# Side-chain swaps in an antibody Fv against UPF0147 protein KGY66_07345

A glutamate at the end of a helix, contacted by both chains of the starting antibody Fv, marks the modelled site on UPF0147 protein KGY66_07345 from a Thermoplasmatota archaeon. Nothing here is measured; every structure and outcome is a computed prediction.

Target: MTDVDEKLKDVCKLMDEIKEDNSIPRNIREGADECNELLLESNDELDVRIASSIFKLQDLADDPNIPLHGRTLIWNVISKLESIKEEESS

Starting Fv: VH: EVQLQQSGPELVKPGASVKMSCKASGYIFTLLDMHWVKQKPGQGLEWIGYIDPSNGETKYNEKFKGKATLTSDKSSSTAYMELSSLTSEDSAVYYCARGKSWKYWGQGTLVTVSA VL: DIVMTQSPATLSVTPGDRVSLSCRASQSIGLNLHWYRQKSHESPRLLIKYADLRDSGIPSRFSGSGSGSDFTLSINSVEPEDVGVYYCQNTNQLPWTFGSGTKLEIK

Predicted structure:
């Protein structure tokens, strides 16, 4: 078990708040679930997986139907992914 | 919606070969490895191997080397498994599943080897 | 090859019971352990991934715990729809291996 896998798993747990919140539109909840799968299971390199997830999450945060608390959760996830990226590039 | 649609059941004779398919939709086919699993009637699950659709790279369980051949076609988003030199031990349901934690499985392809 | 040992082989319960299913790996697999339920004539369904992450759409009565070589799937109030065979799966190293399953049935 690597330290980075633990960090990614922790990010996925935070994203579970989006996936489990019925006040957030279904397309956004499904998009968050897709990001979890990309982070954990894609055959791309770690930096590509993180970048792709951030890009997708930014699109979800820009959805006009997303409530404020959902957008806040998405930006918290993005912030943690940026932190993981910085830690692993040094 | 992610779907993995497998080809229909096969009734074949010993010594023959069979090639089955798993058509993927609802995601980018090349992003995730495609795995194959065997389940004999009333028994557990056995991992056969995987293919990376982006480059065609395969890995096999040693038990299935020489028995199973995995291929894929990016243009049709379809993975294939060929089983050769069939015996009654190959009678099973064969599943495709994508990724590492298999949220999405095909519906299974029943292979029956009968003299 | 990593051997996955599940116990018990069969578990007969009454709806509402709290149950625990055990899965042990022959060597450490970290958190690379997934749980599936298979109902008769169906494909397996992912319940818990990476030891304790519940897959989306899975009822909260399902939870996973453990790490290394000793893992548990818990159902805090069994429902009739939970009947089936439960499998654990190692994905720490190739070949990927499954336990032999725990059959859950209602008395």
């Amino acid at each position: 078990m690597t330290d980075v896998d633990e960090k990614l798993k922790d990010v996925c747990k935070l994203m579970d708040e989006i996936k489990e919140d019925n006040s957030i539109p279904r397309n956004i909840r499904e998009g968050a679930d897709e990001c979890n799968e990309l982070l954990l299971e894609s055959n791309d390199e770690l930096d590509v997986r993180i970048a792709s997830s951030i890009f997708k999450l930014q699109d979800l945060a820009d959805d006009p139907n997303i409530p404020l608390h959902g957008r806040t959760l998405i930006w918290n996830v993005i912030s943690k992914l940026e932190s993981i990226k910085e830690e692993e590039s040094s | 919606e992610v779907q993995l649609q497998q080809s229909g059941p096969e009734l074949v004779k010993p010594g023959a070969s069979v090639k089955m398919s798993c058509k993927a939709s609802g995601y980018i086919f090349t992003l995730l490895d495609m795995h194959w699993v065997k389940q004999k009637p009333g028994q557990g699950l056995e991992w056969i191997g995987y293919i990376d659709p982006s480059n065609g790279e395969t890995k096999y369980n040693e038990k299935f080397k020489g028995k199973a051949t995995l291929t894929s076609d990016k243009s049709s988003s379809t993975a294939y498994m060929e089983l050769s030199s069939l015996t009654s031990e190959d009678s099973a349901v064969y599943y495709c599943a994508r990724g590492k934690s298999w949220k999405y499985w095909g519906q299974g392809t029943l292979v029956t080897v009968s003299a | 090859d990593i051997v996955m040992t599940q116990s018990p082989a069969t578990l007969s319960v009454t709806p509402g019971d709290r149950v625990s299913l055990s899965c042990r790996a022959s060597q450490s697999i970290g958190l690379n352990l997934h749980w599936y339920r298979q109902k008769s004539h169906e494909s397996p369904r992912l319940l818990i991934k990476y030891a304790d992450l519940r897959d989306s759409g899975i009822p909260s009565r399902f939870s996973g715990s453990g790490s290394g070589s000793d893992f548990t799937l818990s159902i805090n109030s069994v429902e009739p729809e939970d009947v089936g065979v439960y499998y654990c799966q190692n994905t720490n190293q190739l070949p990927w291996t499954f336990g032999s399953g725990t059959k859950l049935e209602i008395k």

Numbering is sequential along each chain. Binder residues are labelled heavy or light, and all others belong to the target. Initially the glutamate, E41, meets heavy L32, heavy K100, heavy S101 and light Y50. CDR-H1 and CDR-H2 hydrogen-bond to N43 in the adjoining loop, heavy R98 pairs with E37, and CDR-L2 lies against K9 and K13.

(1) The light L31F/Y50V/D52Q/S56Y variant is predicted to be strongly detrimental. In the starting design, light L31 rests on M1, light Y50 contacts K9, L40 and E41, and light D52 forms salt bridges with K9 and K13; light S56 only grazes the target. The variant cannot be placed reliably. Losing the aromatic ring and the negative charge is a plausible cause, but no swap is isolated.

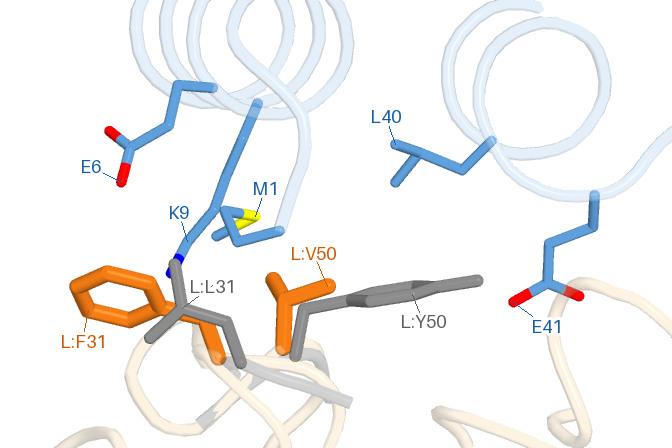
Light Y50V and L31F, overlaid on the earlier pose near M1, K9, L40 and E41, with old side chains gray, new ones orange and target residues blue. The close-ups each come from a single predicted structure, whose polar contacts are dashed; the text follows the consensus of the predictions, so the two can differ.

(2) In simulations of the complex, heavy L31E/S101V/K103L with light L31A binds far less favorably than the running best. No dependable pose emerges. Heavy L31 originally lies against L38, and the heavy S101 hydroxyl bonds to E41. Adding a carboxylate near an acidic surface and removing that hydroxyl may both hurt, though the other swaps could contribute.

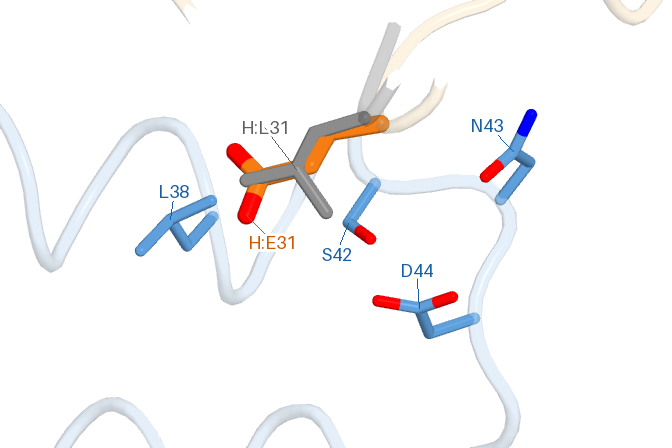
Heavy L31E with target L38, S42, N43 and D44.

(3) If we introduce heavy K103R, we see tighter predicted binding. The lysine in CDR-H3 has no stable partner, whereas arginine forms a salt bridge with D33, probably helped by its longer reach and broad guanidinium group. This apparently outweighs its proximity to the positive K19 and the loss of heavy K100 packing against E41. The swap is carried forward.

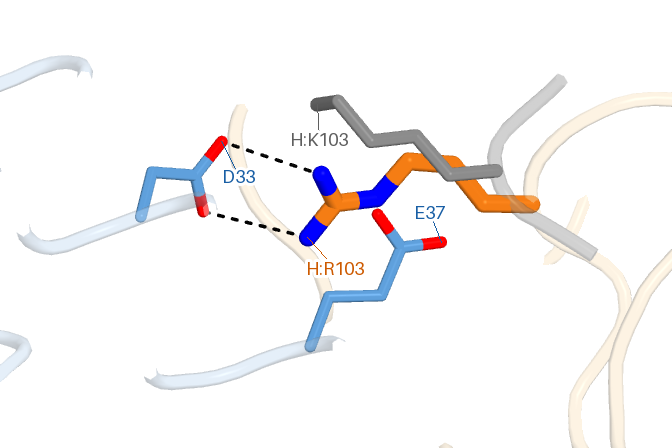
Heavy K103R with target D33 and E37.

(4) Heavy L32F likely makes the Fv a tighter binder than the running best. Leucine at this CDR-H1 position touches L38 and E41, while phenylalanine covers E41 and S42, suggesting that a flat ring suits the junction of helix and loop. Heavy R103 now also leans on E37, and heavy K100 regains its packing with E41 while approaching the like-charged R49. The swap is kept.

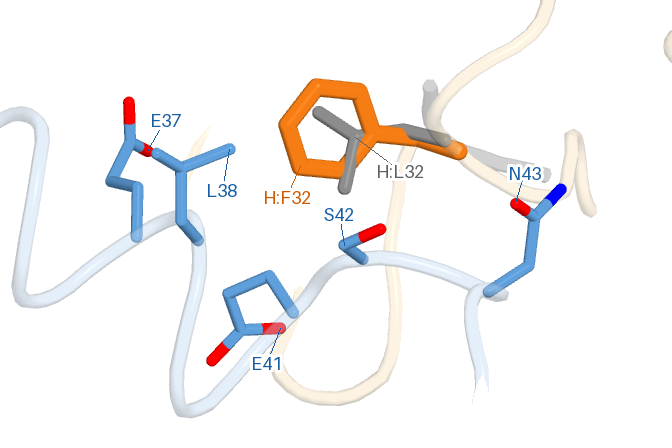
Heavy L32F with target L38, E41 and S42.

(5) For heavy K100H/Y104K with light L31D/A51D, the computed verdict is a large loss. The Fv adopts a different pose: heavy H100 bonds to D16 and N36 in place of the lysine's partners E41 and S42, and light position 31 moves from K9 to E20. Heavy K104 and light D51 find no lasting partners. Leaving E41 may be costly, but the swaps cannot be judged separately.

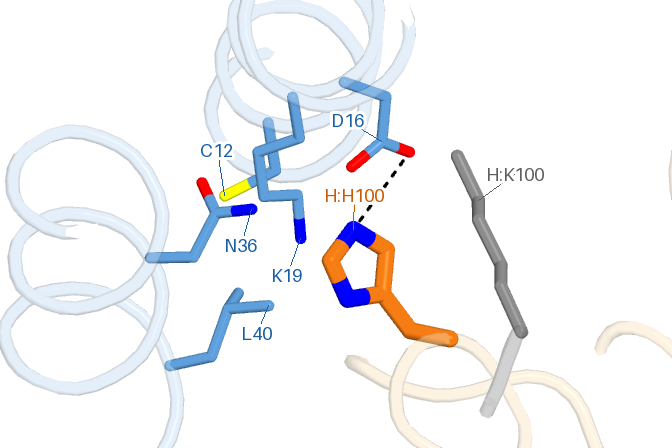
Heavy K100H near target D16 and N36, with the old binder overlaid on the new pose.

(6) Modelled with the target, the light Y50R variant binds much less favorably than the running best. The CDR-L2 tyrosine packs against V4 and L40 and hydrogen-bonds to E41 and the L40 backbone, while its own backbone bonds to K9. Arginine holds none of these contacts, the pose shifts, and heavy T30 loses its bond to N43. A flexible, charged side chain seems a poor substitute for the ring on this partly hydrophobic patch.

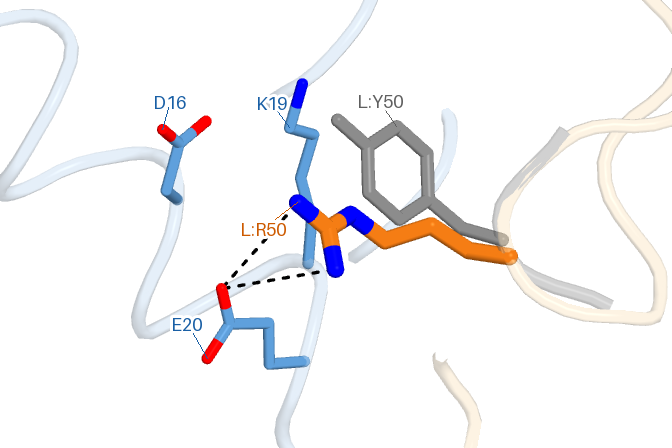
Light Y50R near target D16, K19 and E20, with the old binder overlaid on the new pose.

(7) Introducing light K49Y gives much looser predicted binding. This framework lysine only brushes L40 and E41, whereas tyrosine settles against L40. The contacts do not explain the loss, and they show that added packing need not improve a design.

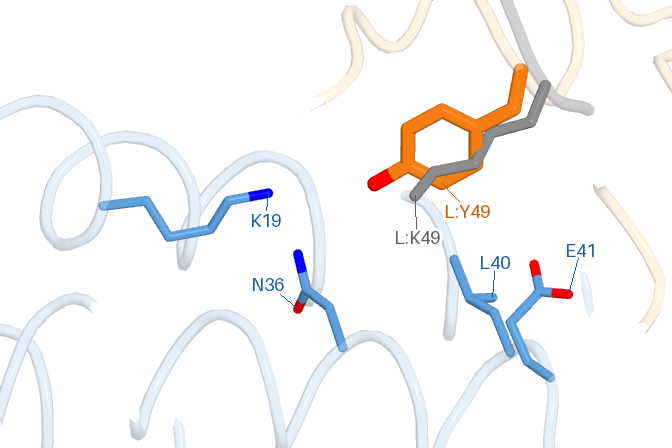
Light K49Y with target K19, N36, L40 and E41.

(8) Heavy M34I/E57N likely leaves binding neither tighter nor looser. These positions, in CDR-H1 and CDR-H2 respectively, make no persistent contact with the target before or after, which fits the neutral result. The running best is unchanged.

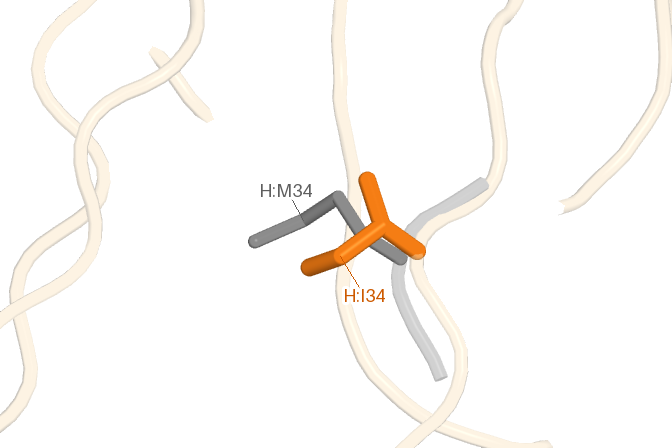
Heavy M34I, with no target residue near enough to draw.

(9) The heavy L31Y/S101H variant is computed to be highly detrimental. Heavy Y31 preserves the backbone bonds to S42 and N43, and heavy H101 keeps the bonds to E41 while adding packing against L40 and E41. However, light Y50 loses its bond to the L40 backbone. Crowding there is possible, but the contacts explain little of so large a drop.

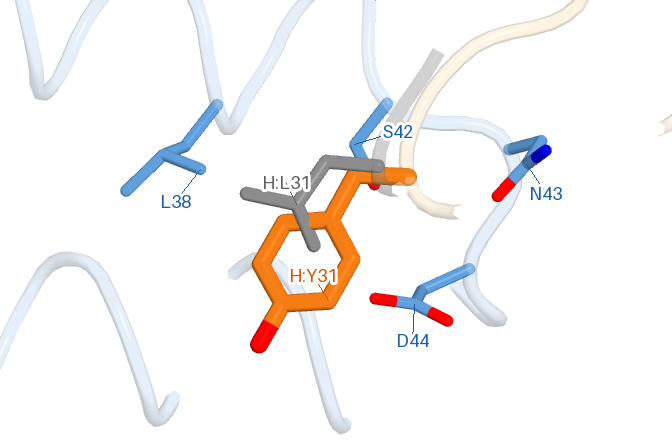
Heavy L31Y with target L38, S42, N43 and D44.

(10) In simulations, the heavy S101K variant binds about as favorably as the running best. It does so in a different pose, trading the serine's hydrogen bonds to E41 for salt bridges with D33 and E37 and a bond to the D33 backbone. The new charge pairs may offset what is lost. Serine is retained.

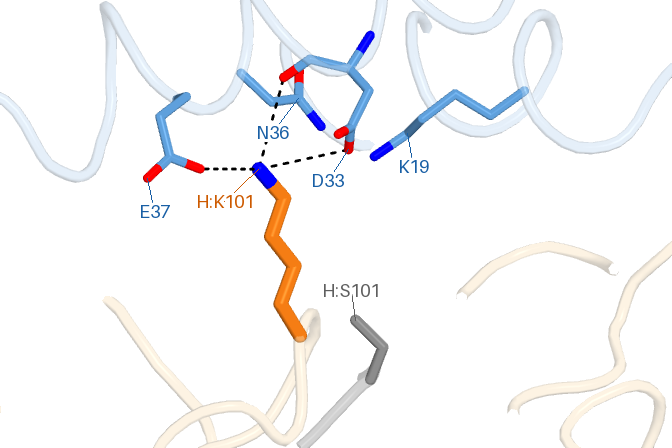
Heavy S101K near target D33 and E37, with the old binder overlaid on the new pose.

(11) If we combine heavy D33N with light L31V, the model shows tighter binding. Heavy N33 keeps the hydrogen bond to N43 while shedding a negative charge, which may suit this acidic target. Light V31 touches D5 and E6 as well as the leucine's partner, K9. Nearby, light N32 gains a bond to D5 and light D52 packs against K9, although light Y50 loses its backbone bond to K9 and heavy K100 its packing with E41. Neither swap can be credited alone, and both are carried forward.

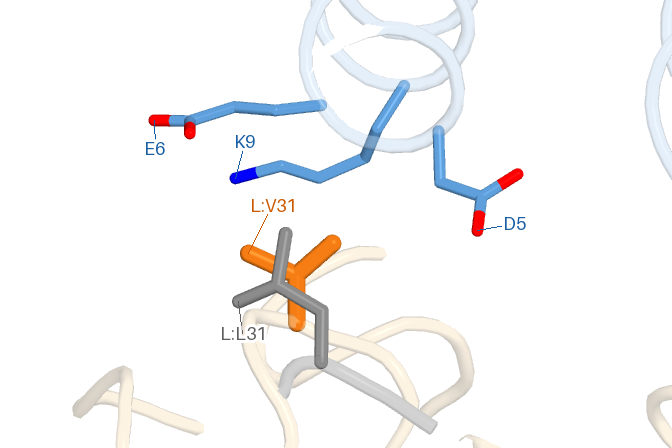
Light L31V with target D5, E6 and K9.

(12) Heavy R98V likely makes the Fv a far looser binder than the running best. The CDR-H3 arginine forms a salt bridge with E37, which a short, nonpolar valine cannot replace, and the variant has no well-defined pose. Because this swap stands alone, it points to the arginine as an anchor, probably through that charge pair.

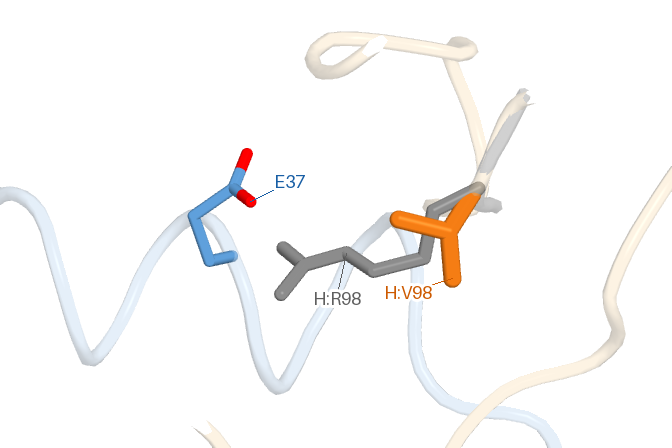
Heavy R98V near target E37, with the variant overlaid on the earlier pose.

(13) For heavy L31T/F32H/K100Y/S101R, the predicted effect is severely detrimental. In the running best, heavy L31 bonds through its backbone to S42 and N43, heavy F32 covers E41 and S42, and heavy K100 and heavy S101 both bond to E41. The variant yields no trustworthy placement, perhaps because so much of the surface around E41 changes at once.

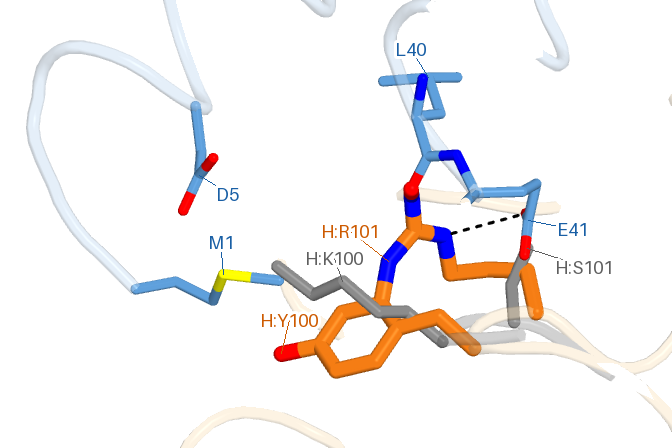
Heavy S101R and K100Y with target M1, D5, L40 and E41.

(14) In the modelled complex, heavy D52S/S101G with light N32Y/Y50L binds far less favorably than the running best. Heavy S52 no longer reaches N43, heavy G101 hardly meets E41, and light L50 still packs against K9 and L40 but cannot bond to E41 through its side chain. Heavy K100 also loses its backbone bond to E41. Gains include light Y32 packing against D5 and a salt bridge from heavy R98 to E41, but these apparently fail to replace the lost hydrogen bonds.

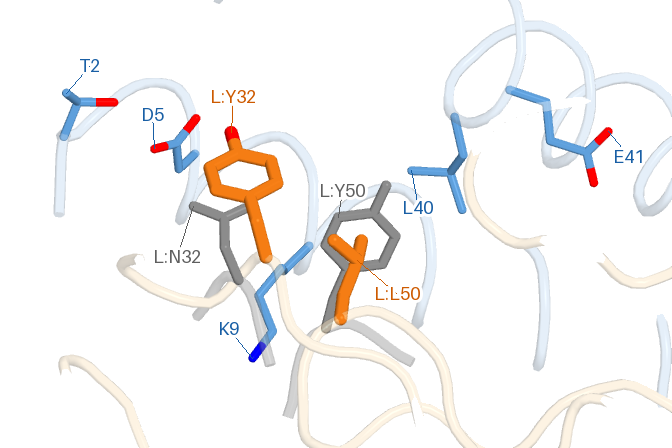
Light Y50L and N32Y with target D5, K9, L40 and E41.

(15) Introducing heavy M34I with light N32R leaves predicted binding about steady. In CDR-L1, arginine replaces a hydrogen bond to D5 with salt bridges to D3 and D5, while heavy I34 stays out of contact. Heavy K100 gains contacts with E41 and S42 but nears R49, light V31 leaves K9, and light Y50 loses its bond to E41. Gains and losses may cancel, and neither swap is adopted here.

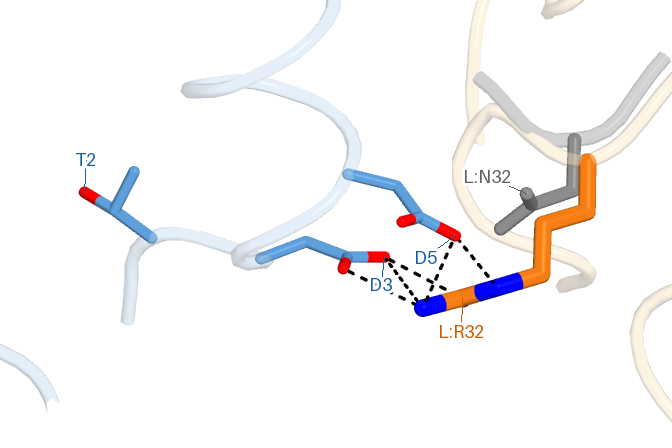
Light N32R with target T2, D3 and D5.

(16) Heavy I28T/W102F with light N32R/N92D likely gives a tighter binder than the running best. Light R32 again pairs with D3 and D5, and light Y50 again gives up E41, this time gaining packing against D5. Light position 92 loses a faint contact with T2, and neither heavy position engages the target steadily before or after. The same salt bridges bring no net gain in variant 15, so the contacts do not settle what causes the improvement. All four swaps are kept.

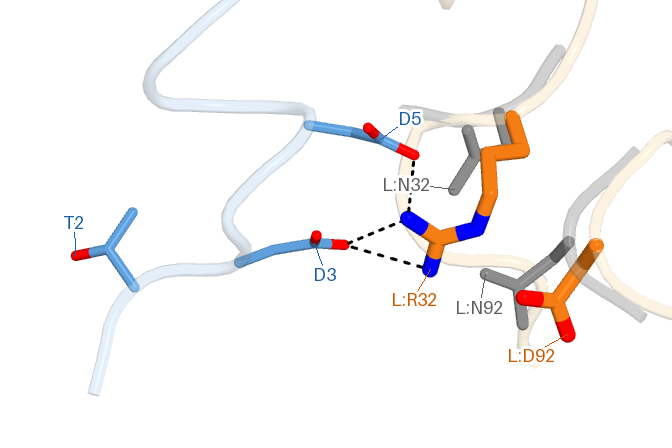
Light N32R and N92D with target T2, D3 and D5.

Variant 16 is the best design overall and is predicted to bind far better than the start, with a confidently modelled interface. It carries heavy I28T/L32F/D33N/W102F/K103R and light L31V/N32R/N92D.

Final Fv: VH: EVQLQQSGPELVKPGASVKMSCKASGYTFTLFNMHWVKQKPGQGLEWIGYIDPSNGETKYNEKFKGKATLTSDKSSSTAYMELSSLTSEDSAVYYCARGKSFRYWGQGTLVTVSA VL: DIVMTQSPATLSVTPGDRVSLSCRASQSIGVRLHWYRQKSHESPRLLIKYADLRDSGIPSRFSGSGSGSDFTLSINSVEPEDVGVYYCQNTDQLPWTFGSGTKLEIK

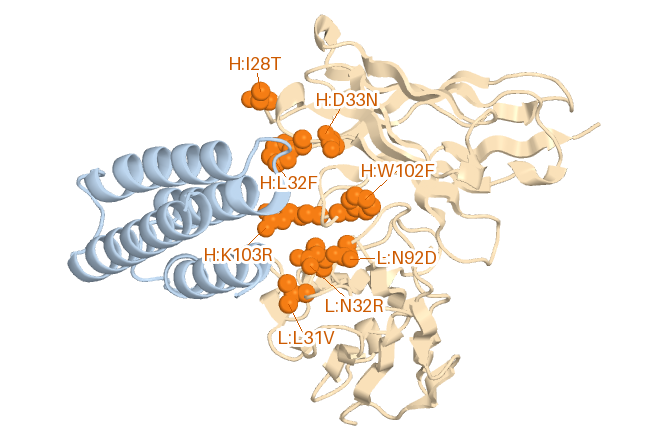
The final complex, with the target pale blue, the binder pale orange and side chains that differ from the start as orange spheres.

On the heavy chain, the predictions favor arginines at positions 98 and 103, facing the acidic helix surface at E37 and D33. They favor phenylalanine at heavy 32 over E41 and S42, amid a hydrogen-bond network: heavy S101 and the heavy K100 backbone hold E41, while heavy N33, heavy D52 and the CDR-H1 backbone hold N43. Lysine at heavy 101 is tolerated, but changes the pose without benefit.

On the light chain, the favored design places tyrosine at position 50 against L40, with aspartate at light 52 and leucine at light 53 against K9 and K13. The tyrosine's bond to E41 appears dispensable. A compact valine at light 31 and an arginine at light 32 fit the region around D5, though each improves the design only alongside other swaps.

The predictions argue against valine at heavy 98, arginine at light 50 and tyrosine at light 49, each very costly alone. They also disfavor replacing several of the residues around E41 and N43 together, even when the replacements make new contacts.